User: The target is the ethyl tert-butyl ether degradation protein EthD, from Pseudomonadota.

Target sequence: MHCLTVLYPPPDDPARFKDYYVKIHVPLAKQLPGLGSCAYGFPAPLGPGDAPFCVFTALFDSAEAMGQALQSEIGAKVAADVPNYSPKGAQLMHYAVEG

Starting nanobody, numbered sequentially along the chain: QVQLQESGGGLVQAGGSLRLSCAVSGSNFVIMQVDWYRQAPGKQRELVASLGYLGGINYADSVKGRFTITRDNAKNTVYLQMNSLKPEDTAVYYCHARVLDLDSEDLDPEYWGQGTQVTVSS

Here is the predicted structure of the unmutated complex.
Amino acid sequence: MHCLTVLYPPPDDPARFKDYYVKIHVPLAKQLPGLGSCAYGFPAPLGPGDAPFCVFTALFDSAEAMGQALQSEIGAKVAADVPNYSPKGAQLMHYAVEG
Amino acid sequence: QVQLQESGGGLVQAGGSLRLSCAVSGSNFVIMQVDWYRQAPGKQRELVASLGYLGGINYADSVKGRFTITRDNAKNTVYLQMNSLKPEDTAVYYCHARVLDLDSEDLDPEYWGQGTQVTVSS
């Protein structure tokens, strides 16, 4: 099991980010080939330090499945769409699910 | 496997412009991050600009407003547009990439190009 995680920095216009993200971007991201489950949220911190504005997580059967999704036509469209709602970009990471 | 090739260096007068290219070749990979570094004679290699897969851009303070990093996904090429060049920009410029390489045992390998010389005359 392999997890893809995206952390978004605070945008200049949070309401516009949320509206576009929920209505336009997330439906596109859910078309990723090989995608298992996915979820997103708008975290609040539970301690000192800043939380990201938005977190997206996606599960794939393997690192290879994740890589194929990112290489796909849909994967390219998802990446290209990010500047439309997050011009500051986003932080992308992945890990093997342990536990 | 992945290979990086820089081009576009040369000699230019102060105030002039150059566009560096970093062509990334190979199969079964995704470019996660591309950086431009430079190294002037007698100095340490320094980061000039970075571009992430999801559009995050960072510039060194010394080049902000003069340099622009961009990406052409169709050509797997990253560009560094360098405007208003100064003699202090003279250096060997290196392309560096972190990729997701599905054919590699190290899933997130890093690659360096050989470098391209930029010389800015006063």

Model: Every structure and binding outcome here comes from computation, not measurement.

User: What does Leu54→Pro do in the nanobody's CDR2?

Model: Leu54 nestles against the target's Val6, Ala79, Ala90 and Leu92. The mutant ranks lower than the starting design, which remains the reference. No reliable binding pose emerges; proline probably cannot fill this hydrophobic patch and may distort the loop.

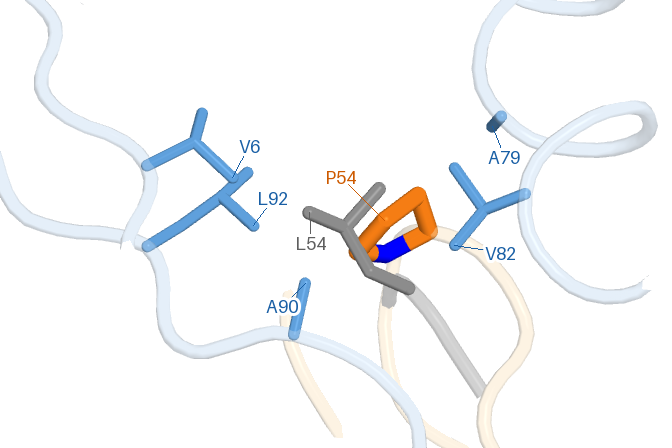
Leu54→Pro, with the old side chain gray, the new one orange, and target Val6, Ala79, Ala90 and Leu92 blue. Dashes in these pictures mark polar contacts in a single prediction; the text follows the consensus of the predictions, so the two can differ.

User: And Leu102→Met in CDR3?

Model: Leu102 rests on the target's helical Gly67 and Gln68. The mutation is predicted to be neutral and is not kept. Methionine touches target Gly67 and Gln71, while binder Asp108 gains packing against target His94. Either hydrophobic chain seems adequate.

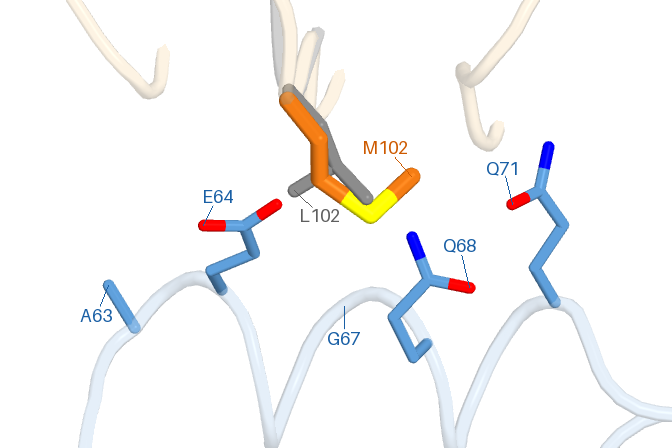
Leu102→Met beside target Gly67, Gln68 and Gln71.

User: What about Gly56→Asn in CDR2?

Model: Gly56 only grazes the target's loop residues Lys88 and Gly89. This mutant ranks higher and becomes the reference. Asparagine lies against target Ala90, probably adding contact where glycine has no side chain to offer.

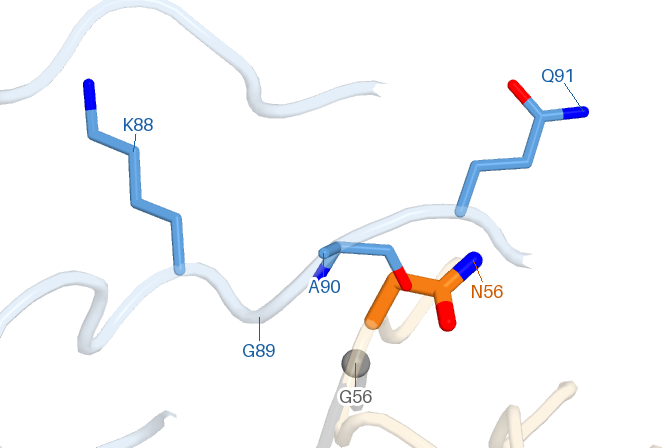
Gly56→Asn near target Lys88, Gly89 and Ala90.

User: How does Tyr53→Gln/Leu100→Asn/Leu102→Thr fare?

Model: In CDR2, Tyr53 hydrogen-bonds to the target's Leu70 backbone and leans on its Ala79 and Leu92. In CDR3, Leu100 touches target Met66, and Leu102 target Gly67. The mutant ranks far worse and is dropped. It has no dependable pose, perhaps because hydrophobic packing is lost, though no single mutation can be blamed.

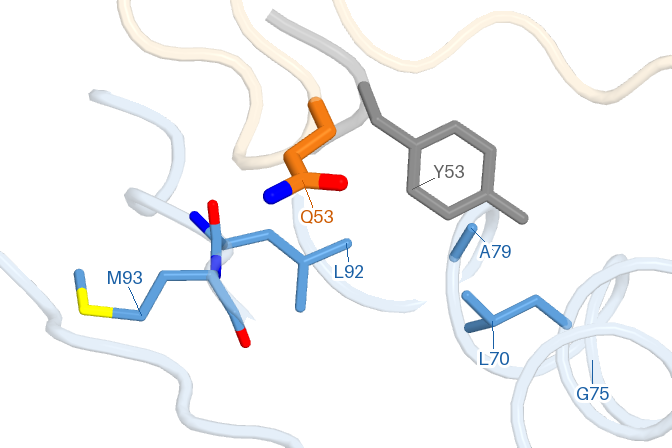
Tyr53→Gln, overlaid on the earlier design's pose, near target Leu70, Ala79 and Leu92.

User: What happens with Pro109→Ala?

Model: Pro109, in CDR3, has no persistent target contact. The ranking is essentially unchanged, so proline stays. Alanine makes no lasting contact either. Binder Leu102 gains target Gln71, while binder Leu100 and Leu107 lose target Met66 and His94, respectively.

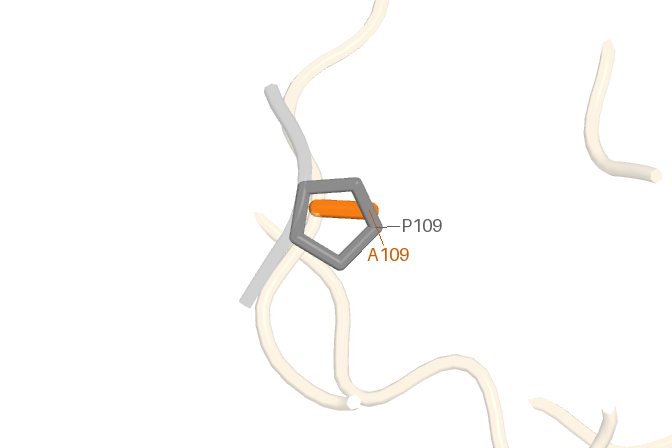
Pro109→Ala, with no target residue close enough to draw.

User: And Tyr53→Asp?

Model: Tyr53 bonds to the target's Leu70 backbone and covers Ala79 and Leu92. The mutation is predicted to be strongly deleterious and is discarded. No convincing pose forms. Short, negatively charged aspartate likely suits neither the nonpolar surface nor a backbone carbonyl.

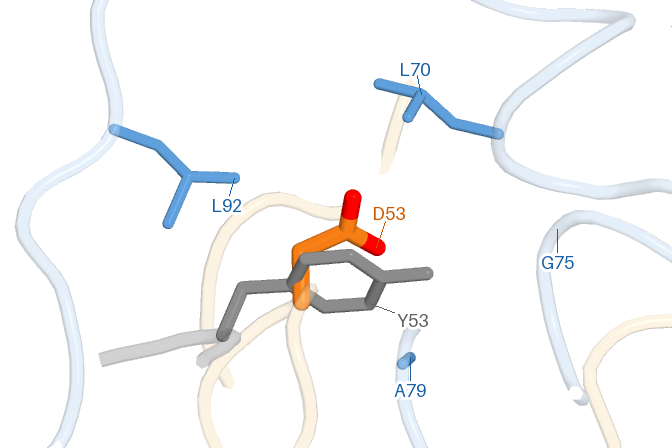
Tyr53→Asp near target Leu70, Ala79 and Leu92.

User: What about Met32→Ile/Tyr53→Arg/Arg98→Ser?

Model: Met32, in CDR1, touches target Leu92; Tyr53 engages target Leu70, Ala79 and Leu92; Arg98, in CDR3, has no stable contact. The mutant outperforms the reference in silico and replaces it. Ile32 merely brushes Leu92, and Ser98 has no regular partner. Arg53 preserves tyrosine's contacts, plausibly packing with its long stem and donating a hydrogen bond from its tip. This comparison alone cannot apportion credit.

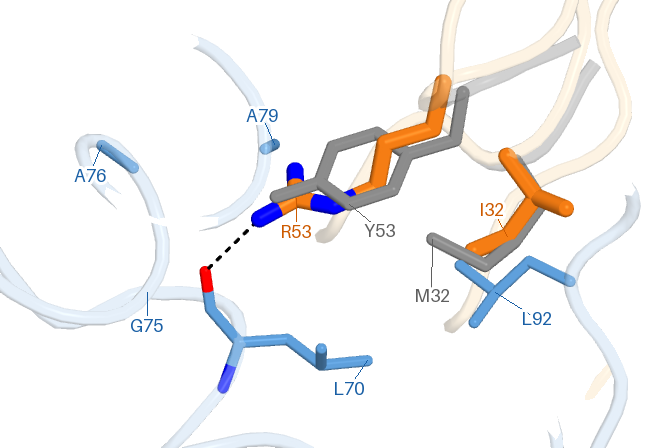
Tyr53→Arg and Met32→Ile near target Leu70, Ala79 and Leu92.

User: What does Arg53→Leu do?

Model: Arg53 holds the target's Leu70 backbone and lies across Ala79 and Leu92. The modelled interaction gets much weaker, so arginine stays. Leucine retains only Ala79. Binder Asn28 gains a hydrogen bond to target Gln68, but Leu54 loses target Val6 and its backbone bond with target Ala90, and Asn56 also loses Ala90. Position 53 may help seat the whole loop.

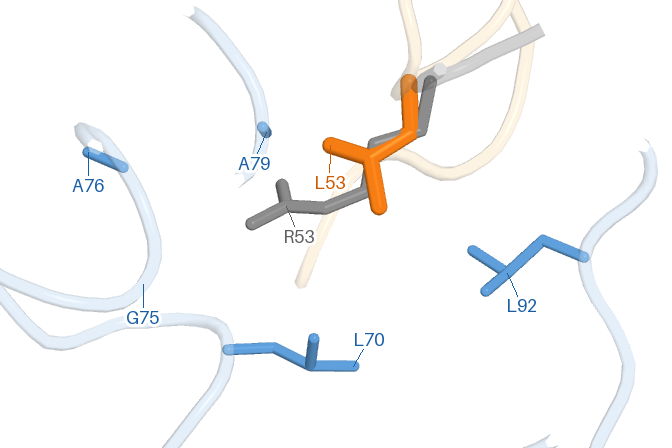
Arg53→Leu near target Leu70, Ala79 and Leu92.

User: And Arg53→Tyr?

Model: Arg53 again starts with target Leu70, Ala79 and Leu92. The reversion ranks far lower and is dropped. Tyrosine makes the same backbone bond and packing, so the contacts do not explain the gap. Still, this isolates arginine as the favored residue in this background.

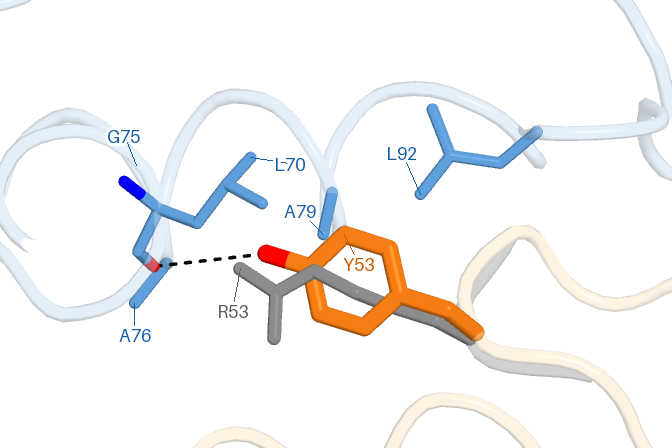
Arg53→Tyr near target Leu70, Ala79 and Leu92.

User: How about Phe29→Ser in CDR1?

Model: Phe29 hydrogen-bonds through its backbone to target Gln71. The mutant underperforms badly in silico and is set aside. It cannot be placed with confidence. Serine has the same backbone, so the bulky ring may help shape the loop.

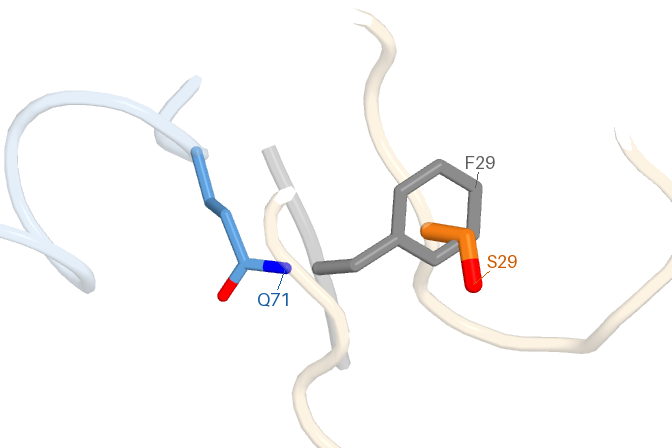
Phe29→Ser, overlaid on the earlier design's pose, beside target Gln71.

User: What does Gly55→Leu do in CDR2?

Model: Gly55 skims target Lys88 and Gly89. This mutant ranks worse, leaving the reference unchanged. Leucine reaches target Pro83, and binder Leu100 gains target His94, but the loop may need glycine's flexibility or small size more than extra contact.

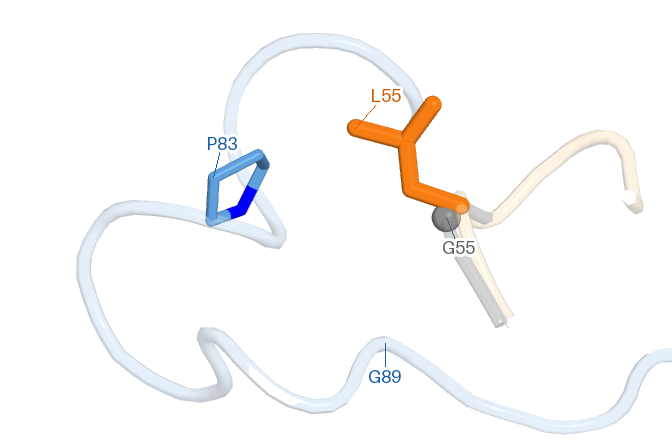
Gly55→Leu near target Pro83 and Gly89.

User: And Leu100→Ile?

Model: Leu100 sits against target Met66. The mutant ranks about level and is not adopted. Isoleucine only lightly touches target Met66, Gly67 and Leu70, suggesting that close packing here matters little.

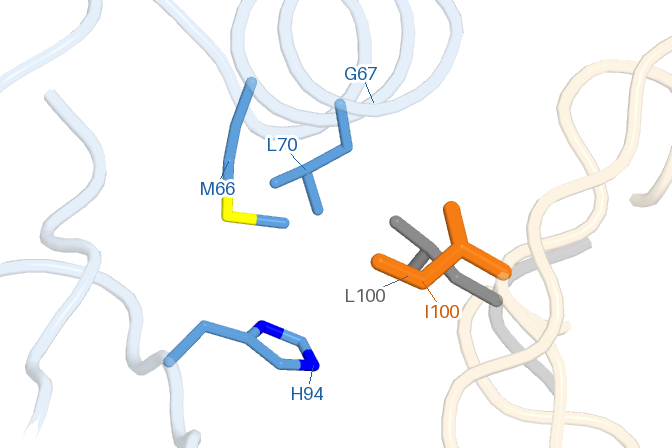
Leu100→Ile near target Met66, Gly67 and Leu70.

User: What about Gly55→Lys?

Model: Gly55 has only glancing contact with target Lys88 and Gly89. The modelled interaction gets weaker, and glycine stays. Lysine, like leucine, meets target Pro83. Two chemically different replacements faring alike point to size or backbone geometry as the likely cause.

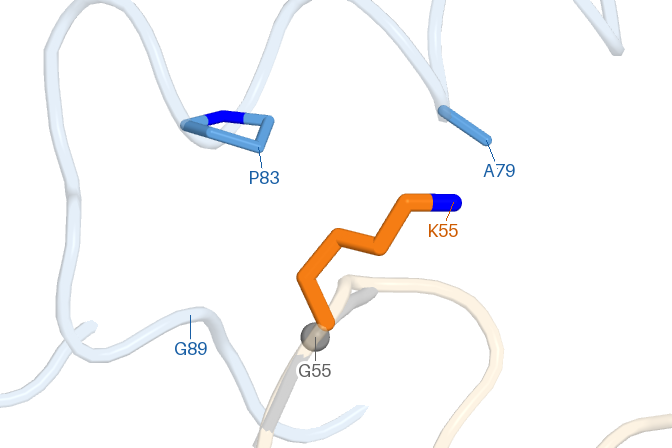
Gly55→Lys near target Ala79, Pro83 and Gly89.

User: What does Pro109→Ala do in the current reference?

Model: Pro109 still lacks a consistent target contact. Here the mutation is predicted to be beneficial, and it is carried forward. Alanine gains no partner, and binder Leu100 loses target Met66, so contacts do not account for the gain. Given the earlier neutral result, the effect may depend on the surrounding sequence.

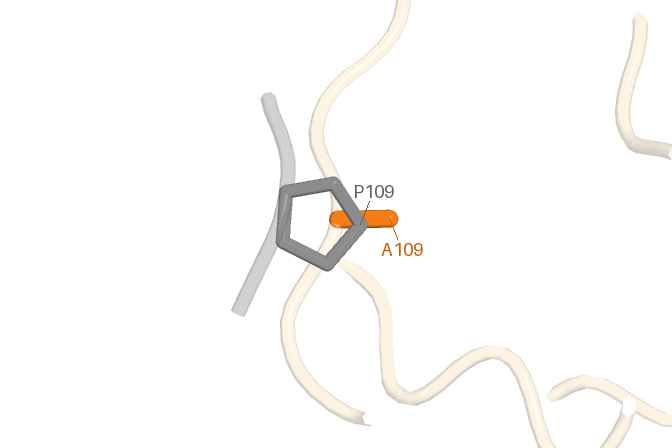
Pro109→Ala, with no target residue within drawing range.

User: How does Phe29→Met/Leu54→Gly/Asn56→Gly fare?

Model: Phe29 now just brushes target Gln71. Leu54 covers target Val6, Ala79, Ala90 and Leu92 and bonds backbone to backbone with Ala90, which Asn56 also touches. The mutant ranks far lower and is discarded. Met29's backbone bonds to Gln71, but both glycines make only faint contact. Binder Asn28 and Leu102 lose Gln71, and Leu107 loses target Ala63. Stripping CDR2's side chains is a plausible cause, though not an isolated one.

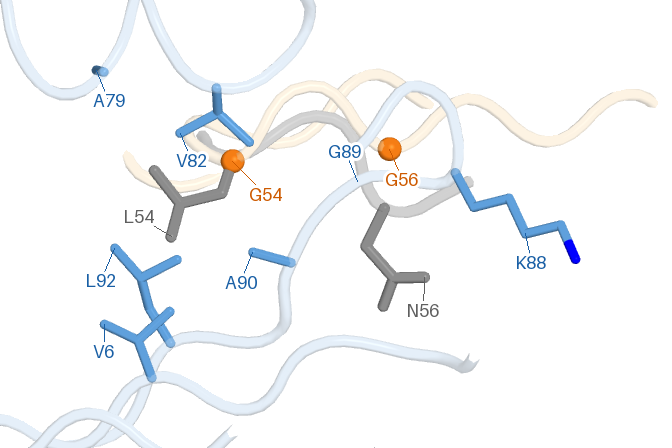
Leu54→Gly and Asn56→Gly near target Val6, Gly89, Ala90 and Leu92.

User: And Leu54→Gln?

Model: Leu54 occupies that same hydrophobic patch, with its backbone bond to target Ala90. The modelled interaction becomes far weaker, so leucine stays. Glutamine touches only target Val82 and Leu92 and loses that bond, although binder Phe29 regains its backbone bond to target Gln71. A polar amide probably fits poorly among these nonpolar residues.

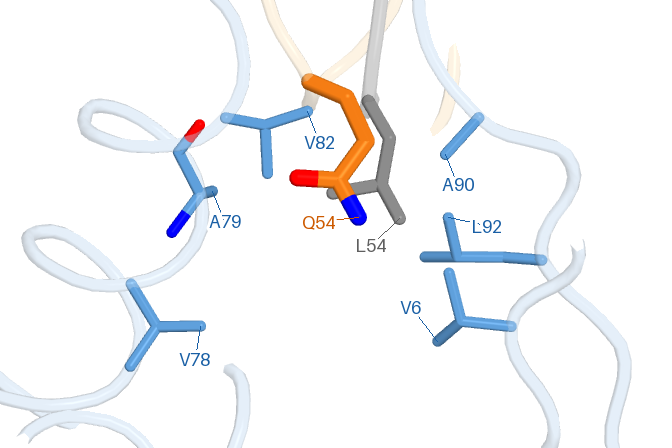
Leu54→Gln near target Val6, Val82, Ala90 and Leu92.

User: Which design is best overall?

Model: The one carrying Met32→Ile/Tyr53→Arg/Gly56→Asn/Arg98→Ser/Pro109→Ala. It ranks far higher than the start, and its interface is confidently predicted.

Final sequence: QVQLQESGGGLVQAGGSLRLSCAVSGSNFVIIQVDWYRQAPGKQRELVASLGRLGNINYADSVKGRFTITRDNAKNTVYLQMNSLKPEDTAVYYCHASVLDLDSEDLDAEYWGQGTQVTVSS

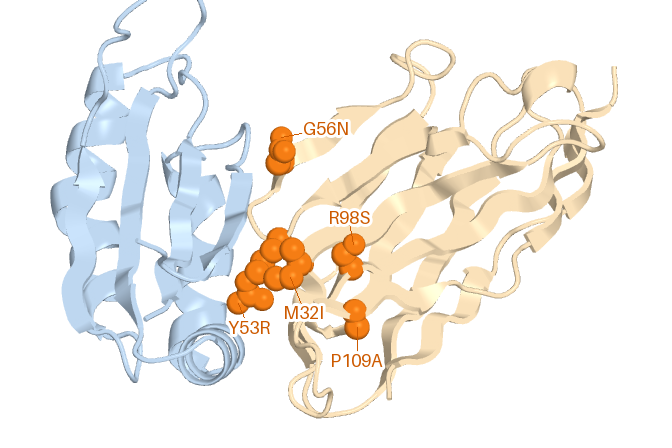
The final complex, with the target pale blue, the binder pale orange, and side chains differing from the start as orange spheres.

User: What does this target want from a binder?

Model: The predictions favor an interface built on CDR2. Arg53 supplies a long hydrogen-bond donor, reaching the backbones of target Leu70 and Gly75 in the final design while lying over Ala79 and Leu92. Leu54 supplies hydrophobic bulk for target Val6, Ala79, Ala90 and Leu92, plus a backbone bond to Ala90. Glycine is preferred at 55, and asparagine over glycine at 56.

Around this core, binder Asn28 and Asp108 hydrogen-bond to target Gln71 and His94, respectively, and binder Val30 and Leu107 add packing, though none of these is varied. Similar hydrophobic residues are tolerated at binder positions 100 and 102, and alanine is favored at 109 in the later background. The predictions argue against serine at 29, aspartate, leucine or a return to tyrosine at 53, proline or glutamine at 54, and large side chains at 55.